Side-chain choices in a minibinder against a CENP-V/GFA domain protein

This site, on a CENP-V/GFA domain-containing protein from Pseudomonadota, posed a mixed chemical problem. Aromatic rings and prolines lay among charged side chains, so a binder had to cover nonpolar surface while accommodating the charges around it. All structures and binding changes here were predicted by computer, with nothing measured in the lab.

Target sequence: MPILGSCQCKAVQYEVSELDGPMWNCFCQTCRKSHAADHNTAAKVKSENFKLISGEDVLHSFESTPGKLRWFCSRCGSHVYAERPANPEMKVLRAGTFDTDPGSAPMSNVWLSHARPWLAHDPAKENFEEFP

Starting 79-residue minibinder: GKQEIKERFEIMLQPLDDTIDGPLTPKNMEKILKRAAKFIKELKKEGMSKKELRDIVKLRLADSGIVEELRKEILKLIN

Predicted starting complex, target first:
């Protein structure tokens, strides 16, 4: 079940053969500001299942906290994935950049204590005030 | 059932490496370990082996970085 994804301008394109476990929504301040949005939908992938098709030369990073890099397209600003260089086997994709259906929905909400007050959330999901 | 509890345990573990900002405080470590212990107890009651439990933890938590110590402590809970 391959997933295709891209940045807004299409300079960055990637393919995912398989996600690593369930997706989640993160409402923390860093995610909100990095994405100019009320949350980020995160999808873990093993690096061996992630293939960057194009755009390596336009990907830039922002180190949001020590040891965590958030990679974005320098041409259009779309955030694509985050990673920790100390664990290069894993990437955390920004599911908002998926062009195809991943075949699942996020199963949990984390950092709801930092969520904007105008939001409603699904009470059936696993909901956490901070990290789990 | 066992599969539902297992799924919820994985959902609890999956975001930890990505969503912990900064060093783990003793208070936050205690909260996470309390939640993990509850899942481990329930899964053992449902017949899950120690090996299966350790495999889940190793699959979902890196053995490096921010969660390295947390992973070790959760593995201790399984023993």
């Amino acid at each position: 079940m391959p997933i295709l994804g891209s940045c807004q301008c299409k300079a960055v394109q990637y393919e995912v053969s398989e996600l690593d476990g369930p997706m989640w929504n993160c409402f923390c301040q860093t995610c909100r500001k990095s994405h100019a949005a009320d949350h980020n939908t995160a999808a873990k992938v093993k690096s061996e299942n992630f293939k960057l098709i194009s755009g390596e030369d336009v990907l830039h990073s922002f180190e949001s906290t020590p040891g965590k890099l958030r990679w974005f397209c320098s041409r259009c600003g779309s955030h694509v994935y985050a990673e920790r260089p100390a664990n290069p086997e894993m990437k955390v994709l920004r599911a908002g950049t998926f062009d195809t259906d991943p075949g699942s929905a996020p199963m949990s909400n984390v950092w709801l204590s930092h969520a904007r007050p105008w939001l409603a959330h699904d009470p059936a999901k696993e909901n956490f005030e901070e990290f789990p | 059932g066992k599969q539902e509890i297992k799924e919820r345990f994985e959902i609890m573990l999956q975001p930890l490496d990505d969503t912990i900002d900064g060093p783990l405080t003793p208070k936050n470590m205690e909260k996470i370990l309390k939640r993990a212990a509850k899942f481990i107890k329930e899964l053992k009651k449902e017949g899950m082996s120690k090996k299966e439990l350790r495999d889940i933890v190793k699959l979902r938590l890196a053995d490096s970085g921010i969660v390295e110590e947390l992973r070790k402590e959760i593995l201790k809970l399984i023993n």

At the start, binder helix 1 made most of the contacts, including those with target W24, K68 and R84. The following loop and helix 2 lay against the target's C-terminal F131 and P132.

1. With D17L+L24K, predicted binding came out weaker than for the starting design. Binder D17 in helix 1 had formed a salt bridge with target R84, and binder L24 in the loop had rested on target F131. The variant could not be placed reliably, so losing the charge pair or the nonpolar contact was only a plausible cause.

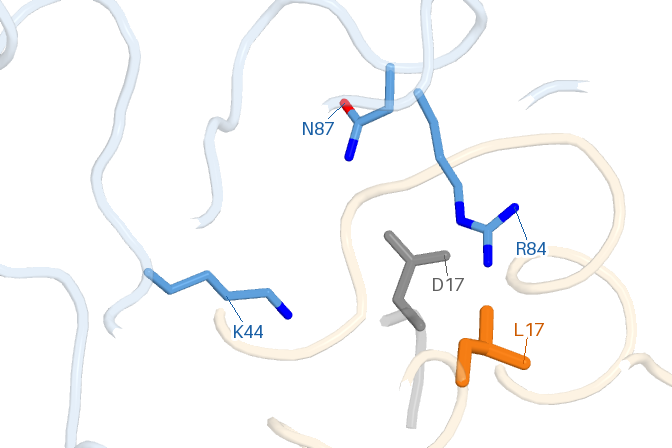
D17L overlaid on the earlier pose, with the old side chain gray, the new one orange, and target K44, R84 and N87 blue. Dashes in these pictures mark polar contacts in a single prediction; the text counts only contacts that most of the models share.

2. After E7D, the binder was predicted to hold on about as tightly as before. Neither acid at this helix 1 position made a lasting target contact, which probably explained why shortening it mattered little. The substitution was not kept.

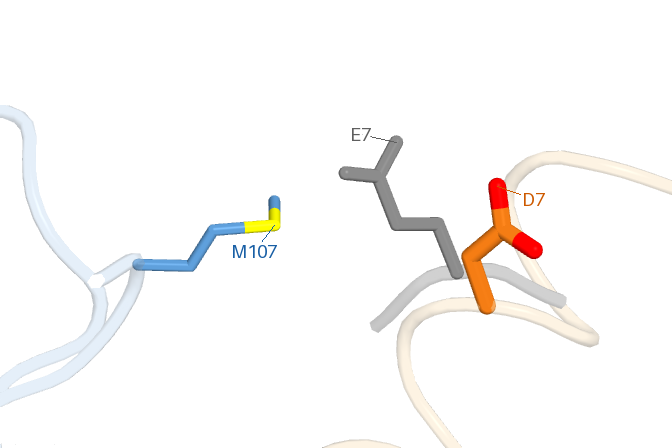
E7D, shown with target M107.

3. Swapping in T19W+I32M left a weaker predicted binder. Binder T19, at the end of helix 1, had made a backbone hydrogen bond to target W111, while I32 in helix 2 had leaned on target F131. No dependable pose emerged. Tryptophan may have been too bulky, but its effect could not be separated from the methionine's.

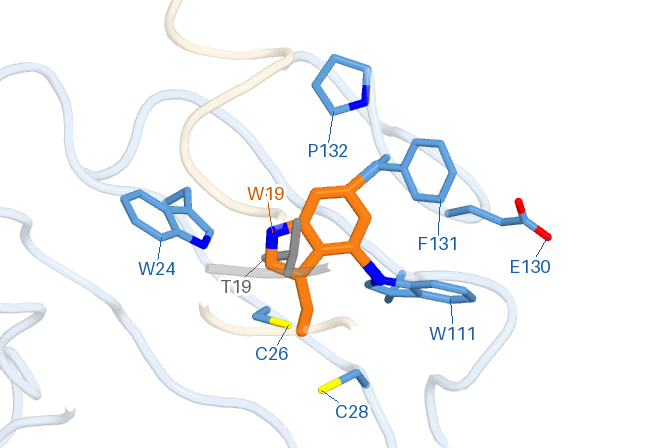
T19W among target W24, C26, W111 and F131.

4. For D17R, predicted affinity was compromised. An acid that had paired with target R84 became a side chain of the same charge as that arginine. The complex was too uncertain to show new contacts, but this single substitution suggested that the position suited a negative charge. The starting sequence remained the working design.

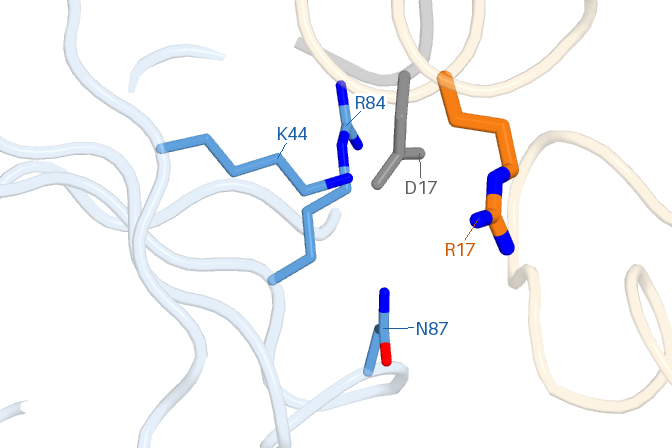
D17R with target K44, R84 and N87.

5. With N28Q+R35M, computed binding came out stronger, and this became the working design. In binder helix 2, Q28 lay on target F131 as the asparagine had. M35 kept the arginine's packing against target F128 and P132 but lost its hydrogen bond to the P132 backbone. Binder D17 also gained a salt bridge with target K44. An uncharged residue may have suited the nonpolar patch better, though neither substitution was tested alone.

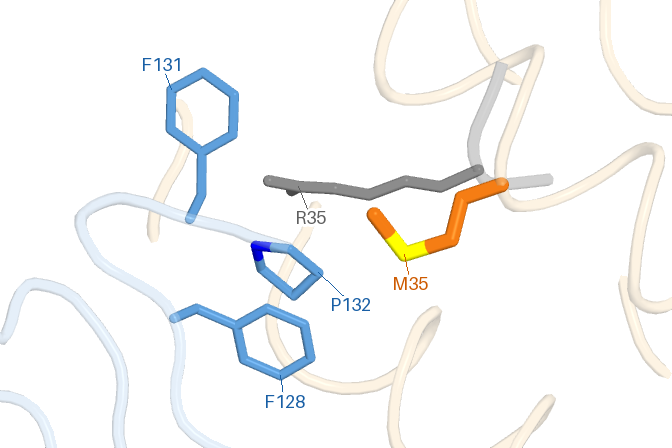
R35M beside target F128, F131 and P132.

6. After M12A+D18P, the modelled binder held on more loosely than the working design. In helix 1, position 12 only grazed the target before and after. Binder P18 still sat against target W24 and V92 but lacked the aspartate's salt bridge to K68, and binder Q14 and D17 lost their contacts with target K44. The missing charge, proline's backbone constraints or the smaller alanine could each have contributed.

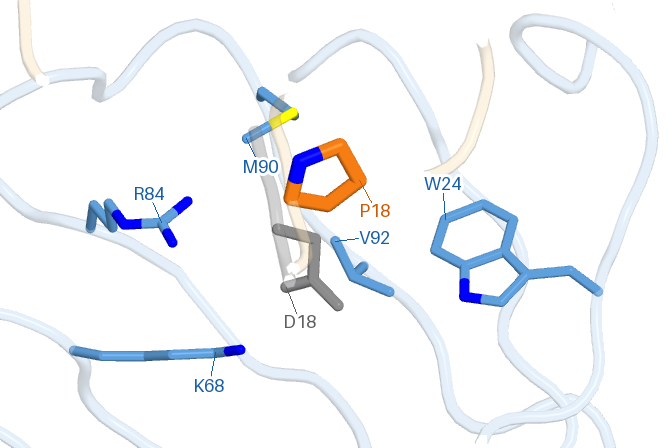
D18P with target W24, K68, R84 and V92.

7. Swapping in I11Y+P15I gave a stronger predicted binder, and both helix 1 substitutions were carried forward. Binder I11 had touched target P22, M107 and E126. The tyrosine kept the first two, reached target W24 and S108, and hydrogen-bonded to S108 and the M23 backbone. Binder I15 covered the same target residues as the proline: W24, V110 and P132. The new hydrogen bonds offered one explanation, and removing a proline from a helix offered another.

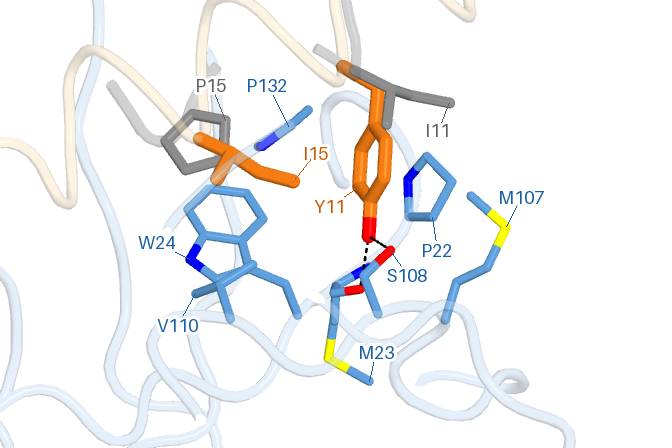
I11Y+P15I, with the old binder overlaid on the new pose, near target P22, M23, W24, S108 and V110.

8. For L24V, predicted affinity was essentially unaltered. The leucine in the binder loop had by now only brushed target F131, and the shorter valine made no consistent contact. That marginal touch seemed dispensable, and L24 stayed.

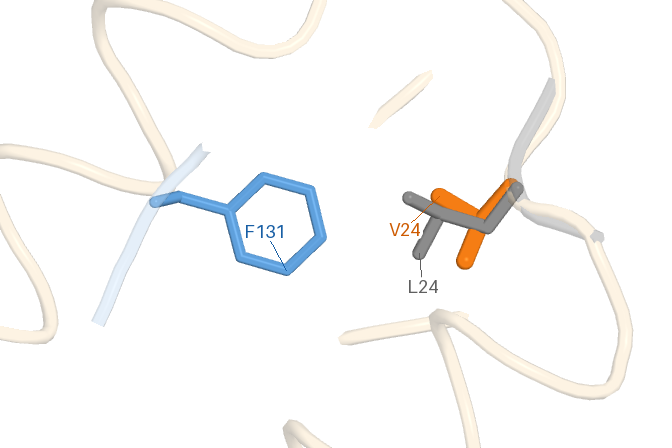
L24V near target F131.

9. With M35H, predicted binding came out stronger, and the histidine joined the working design. Both side chains at this helix 2 position merely skimmed target P132. The gain belonged to this one substitution, but the contacts did not explain it.

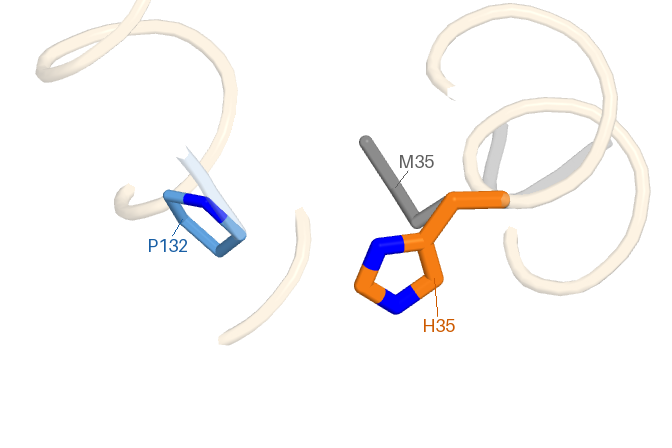
M35H beside target P132.

10. After I66Y, the binder was expected to hold on about as tightly as the working design. Binder I66, in the loop before helix 4, had rested on target T65, and the tyrosine extended onto target P66 too. Covering more of that target loop brought no evident benefit, so the isoleucine stayed.

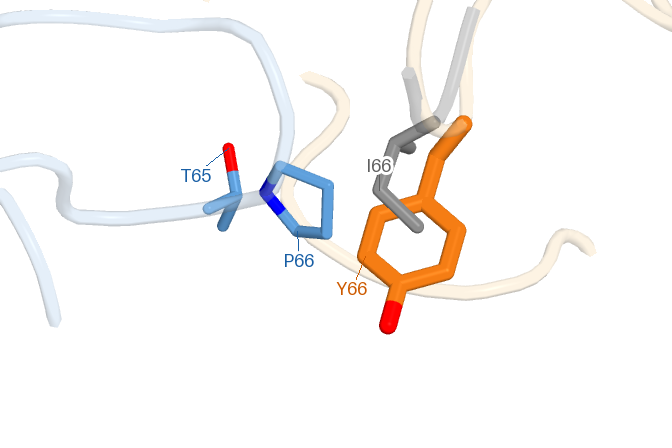
I66Y with target T65 and P66.

11. Swapping in L16V+D17W left a weaker binder in the prediction. In helix 1, V16 kept the leucine's contact with target F131 and added P132. Binder W17 retained the backbone hydrogen bond to target R84 and lay against R84, N87 and V92, but the salt bridges to K44 and R84 were gone. Extra packing apparently could not replace them, in line with design 4, although the valine may have shared the blame.

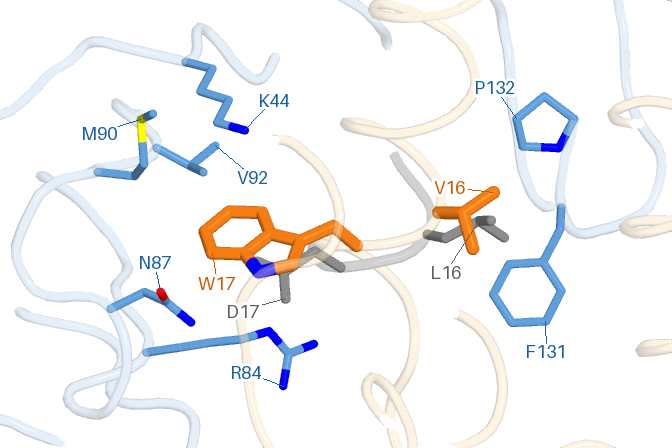
L16V+D17W with target K44, R84, N87, V92, F131 and P132.

12. For Q14N+T19V, predicted affinity improved, and both helix 1 substitutions entered the working design. Binder N14 kept the glutamine's hydrogen bond to the backbone of target D20 and added one to its side chain. Binder V19, shaped like threonine but wholly nonpolar, still met target C26 and W111, made a backbone hydrogen bond to W111, and reached V110 and F131. Binder D18 also gained a hydrogen bond to target W24. The polar additions, the wider packing or both could have been responsible.

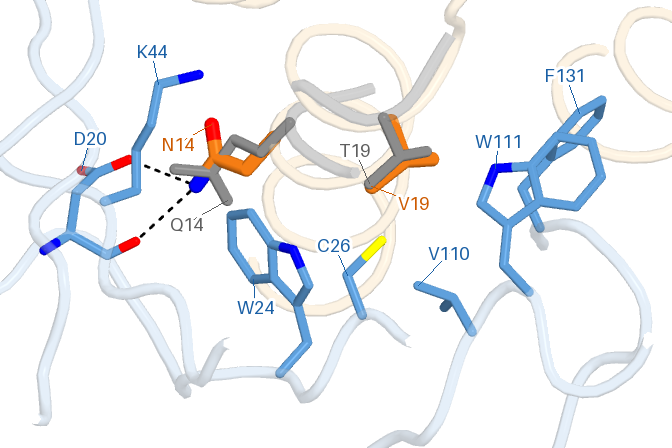
Q14N+T19V with target D20, W24, C26, V110, W111 and F131.

13. With L61M+A62G, computed binding came out about equal to the working design, and neither was kept. In the loop after binder helix 3, M61 just reached target N87, where leucine had made no regular contact. G62 reduced the alanine's packing on target R84 to a light touch on R84 and N87. These peripheral changes were probably minor or offset each other.

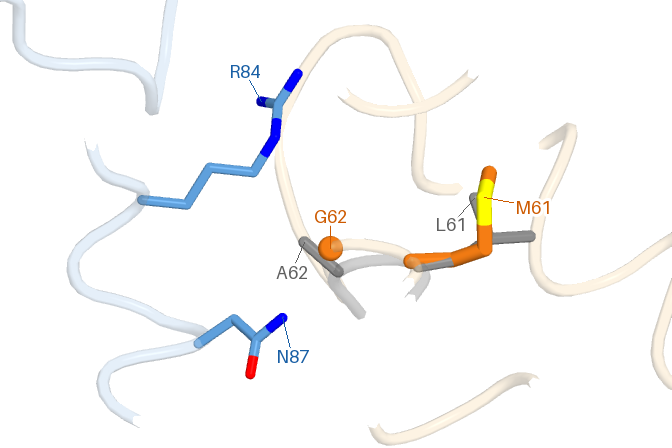
L61M+A62G near target R84 and N87.

14. After Y11I+D21K, the binder was predicted to hold on far more loosely. Binder I11 still found nonpolar partners, including target P22 and M107, but lost the tyrosine's hydrogen bonds to M23 and S108. In the binder loop, K21 kept a hydrogen bond to target T30 and added contact with T65, while reversing the charge. A cost from losing tyrosine fitted design 7, but the lysine could have mattered too.

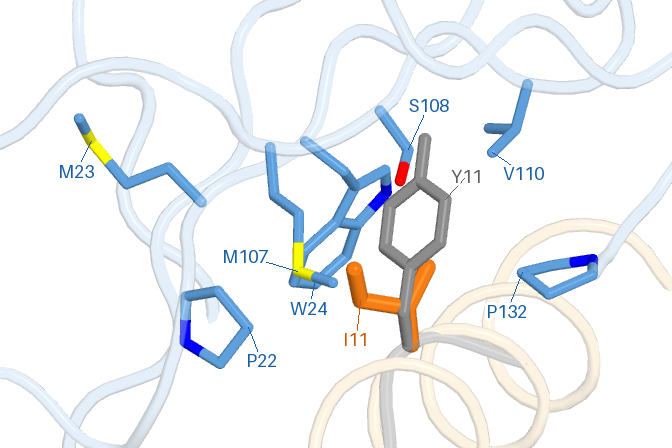
Y11I, with the old binder overlaid on the new pose, near target P22, M23, W24, M107 and S108.

15. Swapping in I20M left an equally good predicted binder. Both side chains, in the loop just past helix 1, lay against target F131, suggesting that this ring accepted either a branched or an unbranched nonpolar partner. The working design kept I20.

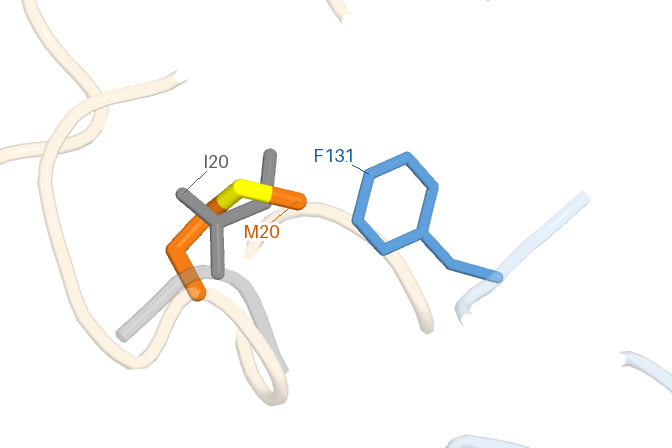
I20M beside target F131.

16. For Y11W+L16M, predicted affinity was compromised. Binder W11 still touched target P22 but traded M107 and S108 for F128 and P132, losing the hydrogen bonds to M23 and S108. Binder M16 kept target F131 and added P132. The substitutions were not separated, but the result suggested that a larger ring could not stand in for tyrosine's hydroxyl.

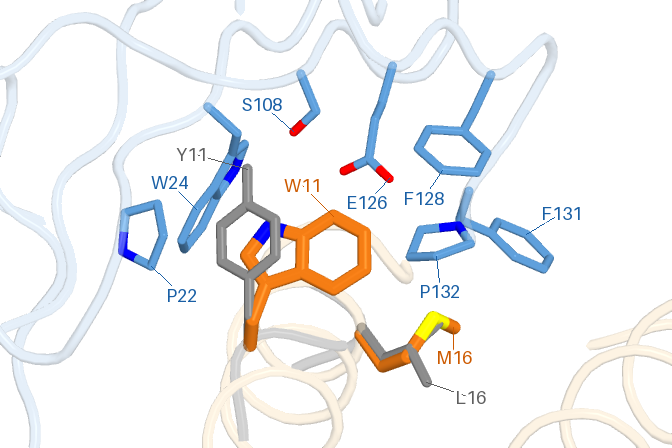
Y11W+L16M with target P22, S108, F128, F131 and P132.

17. With I66D, predicted binding came out about level with the working design, which stayed as it was. The loop isoleucine had by then only grazed target T65 and P66, and the aspartate grazed T65 and R84. Together with design 10, this suggested a position largely indifferent to side-chain chemistry.

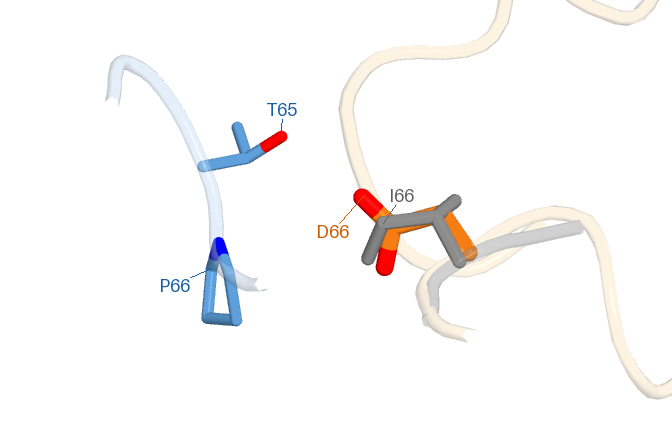
I66D with target T65 and P66.

18. After D18K+D21E, the modelled binder held on far more loosely. Binder K18 still lay on target W24 and V92, but it lost the hydrogen bond to W24 and the salt bridge to K68, and put a positive charge near target K68, R70 and R94. Binder E21 kept the hydrogen bond to target T30 and gained a salt bridge with R70. Repulsion at position 18 was therefore the likelier cause, though it was not isolated.

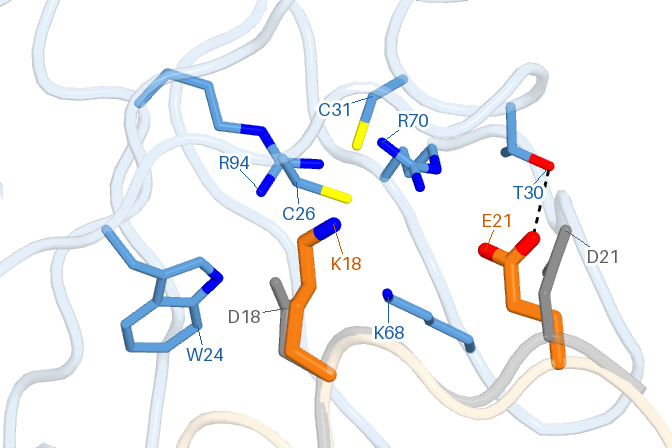
D18K+D21E with target W24, T30, K68, R70 and R94.

The best overall was design 12, which carried I11Y+Q14N+P15I+T19V+N28Q+R35H relative to the start. It was predicted to bind far better than the starting design, with a confidently modelled interface.

Final sequence: GKQEIKERFEYMLNILDDVIDGPLTPKQMEKILKHAAKFIKELKKEGMSKKELRDIVKLRLADSGIVEELRKEILKLIN

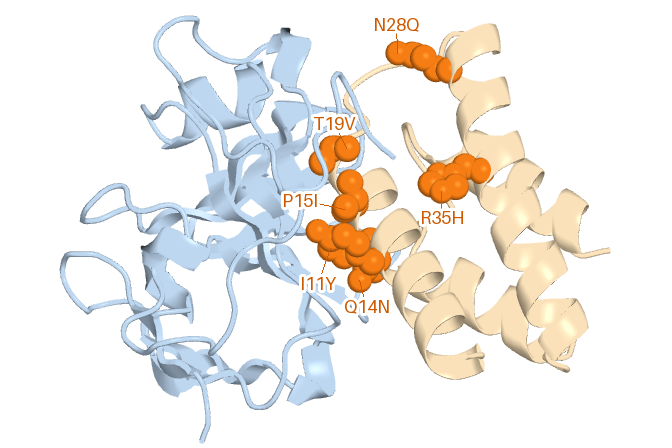
The final complex, with the target pale blue, the binder pale orange, and side chains that differ from the start as orange spheres.

The predictions favored an interface carried by binder helix 1. They preferred aspartates at 17 and 18, the first paired with target K44 and R84 and the second with target K68. At binder position 11 they favored tyrosine, which combined packing with hydrogen bonds to target M23 and S108. The better designs also had asparagine at 14 facing target D20, isoleucine at 15 over target W24, and a compact valine at 19 beside target W111. Most of these preferences were inferred from paired substitutions.

Around target F131, the best design kept nonpolar binder residues at 16, 20 and 32, with glutamine at 28. Histidine was favored at binder position 35, for unclear reasons. Conservative substitutions at binder positions 20 and 24, and those tried at 61, 62 and 66, made little difference. Predicted binding suffered in designs that removed or reversed the charge at 17 or 18, replaced Y11, or put tryptophan at 19. Binder D21 also warranted caution, since both of the largest predicted losses included a substitution there.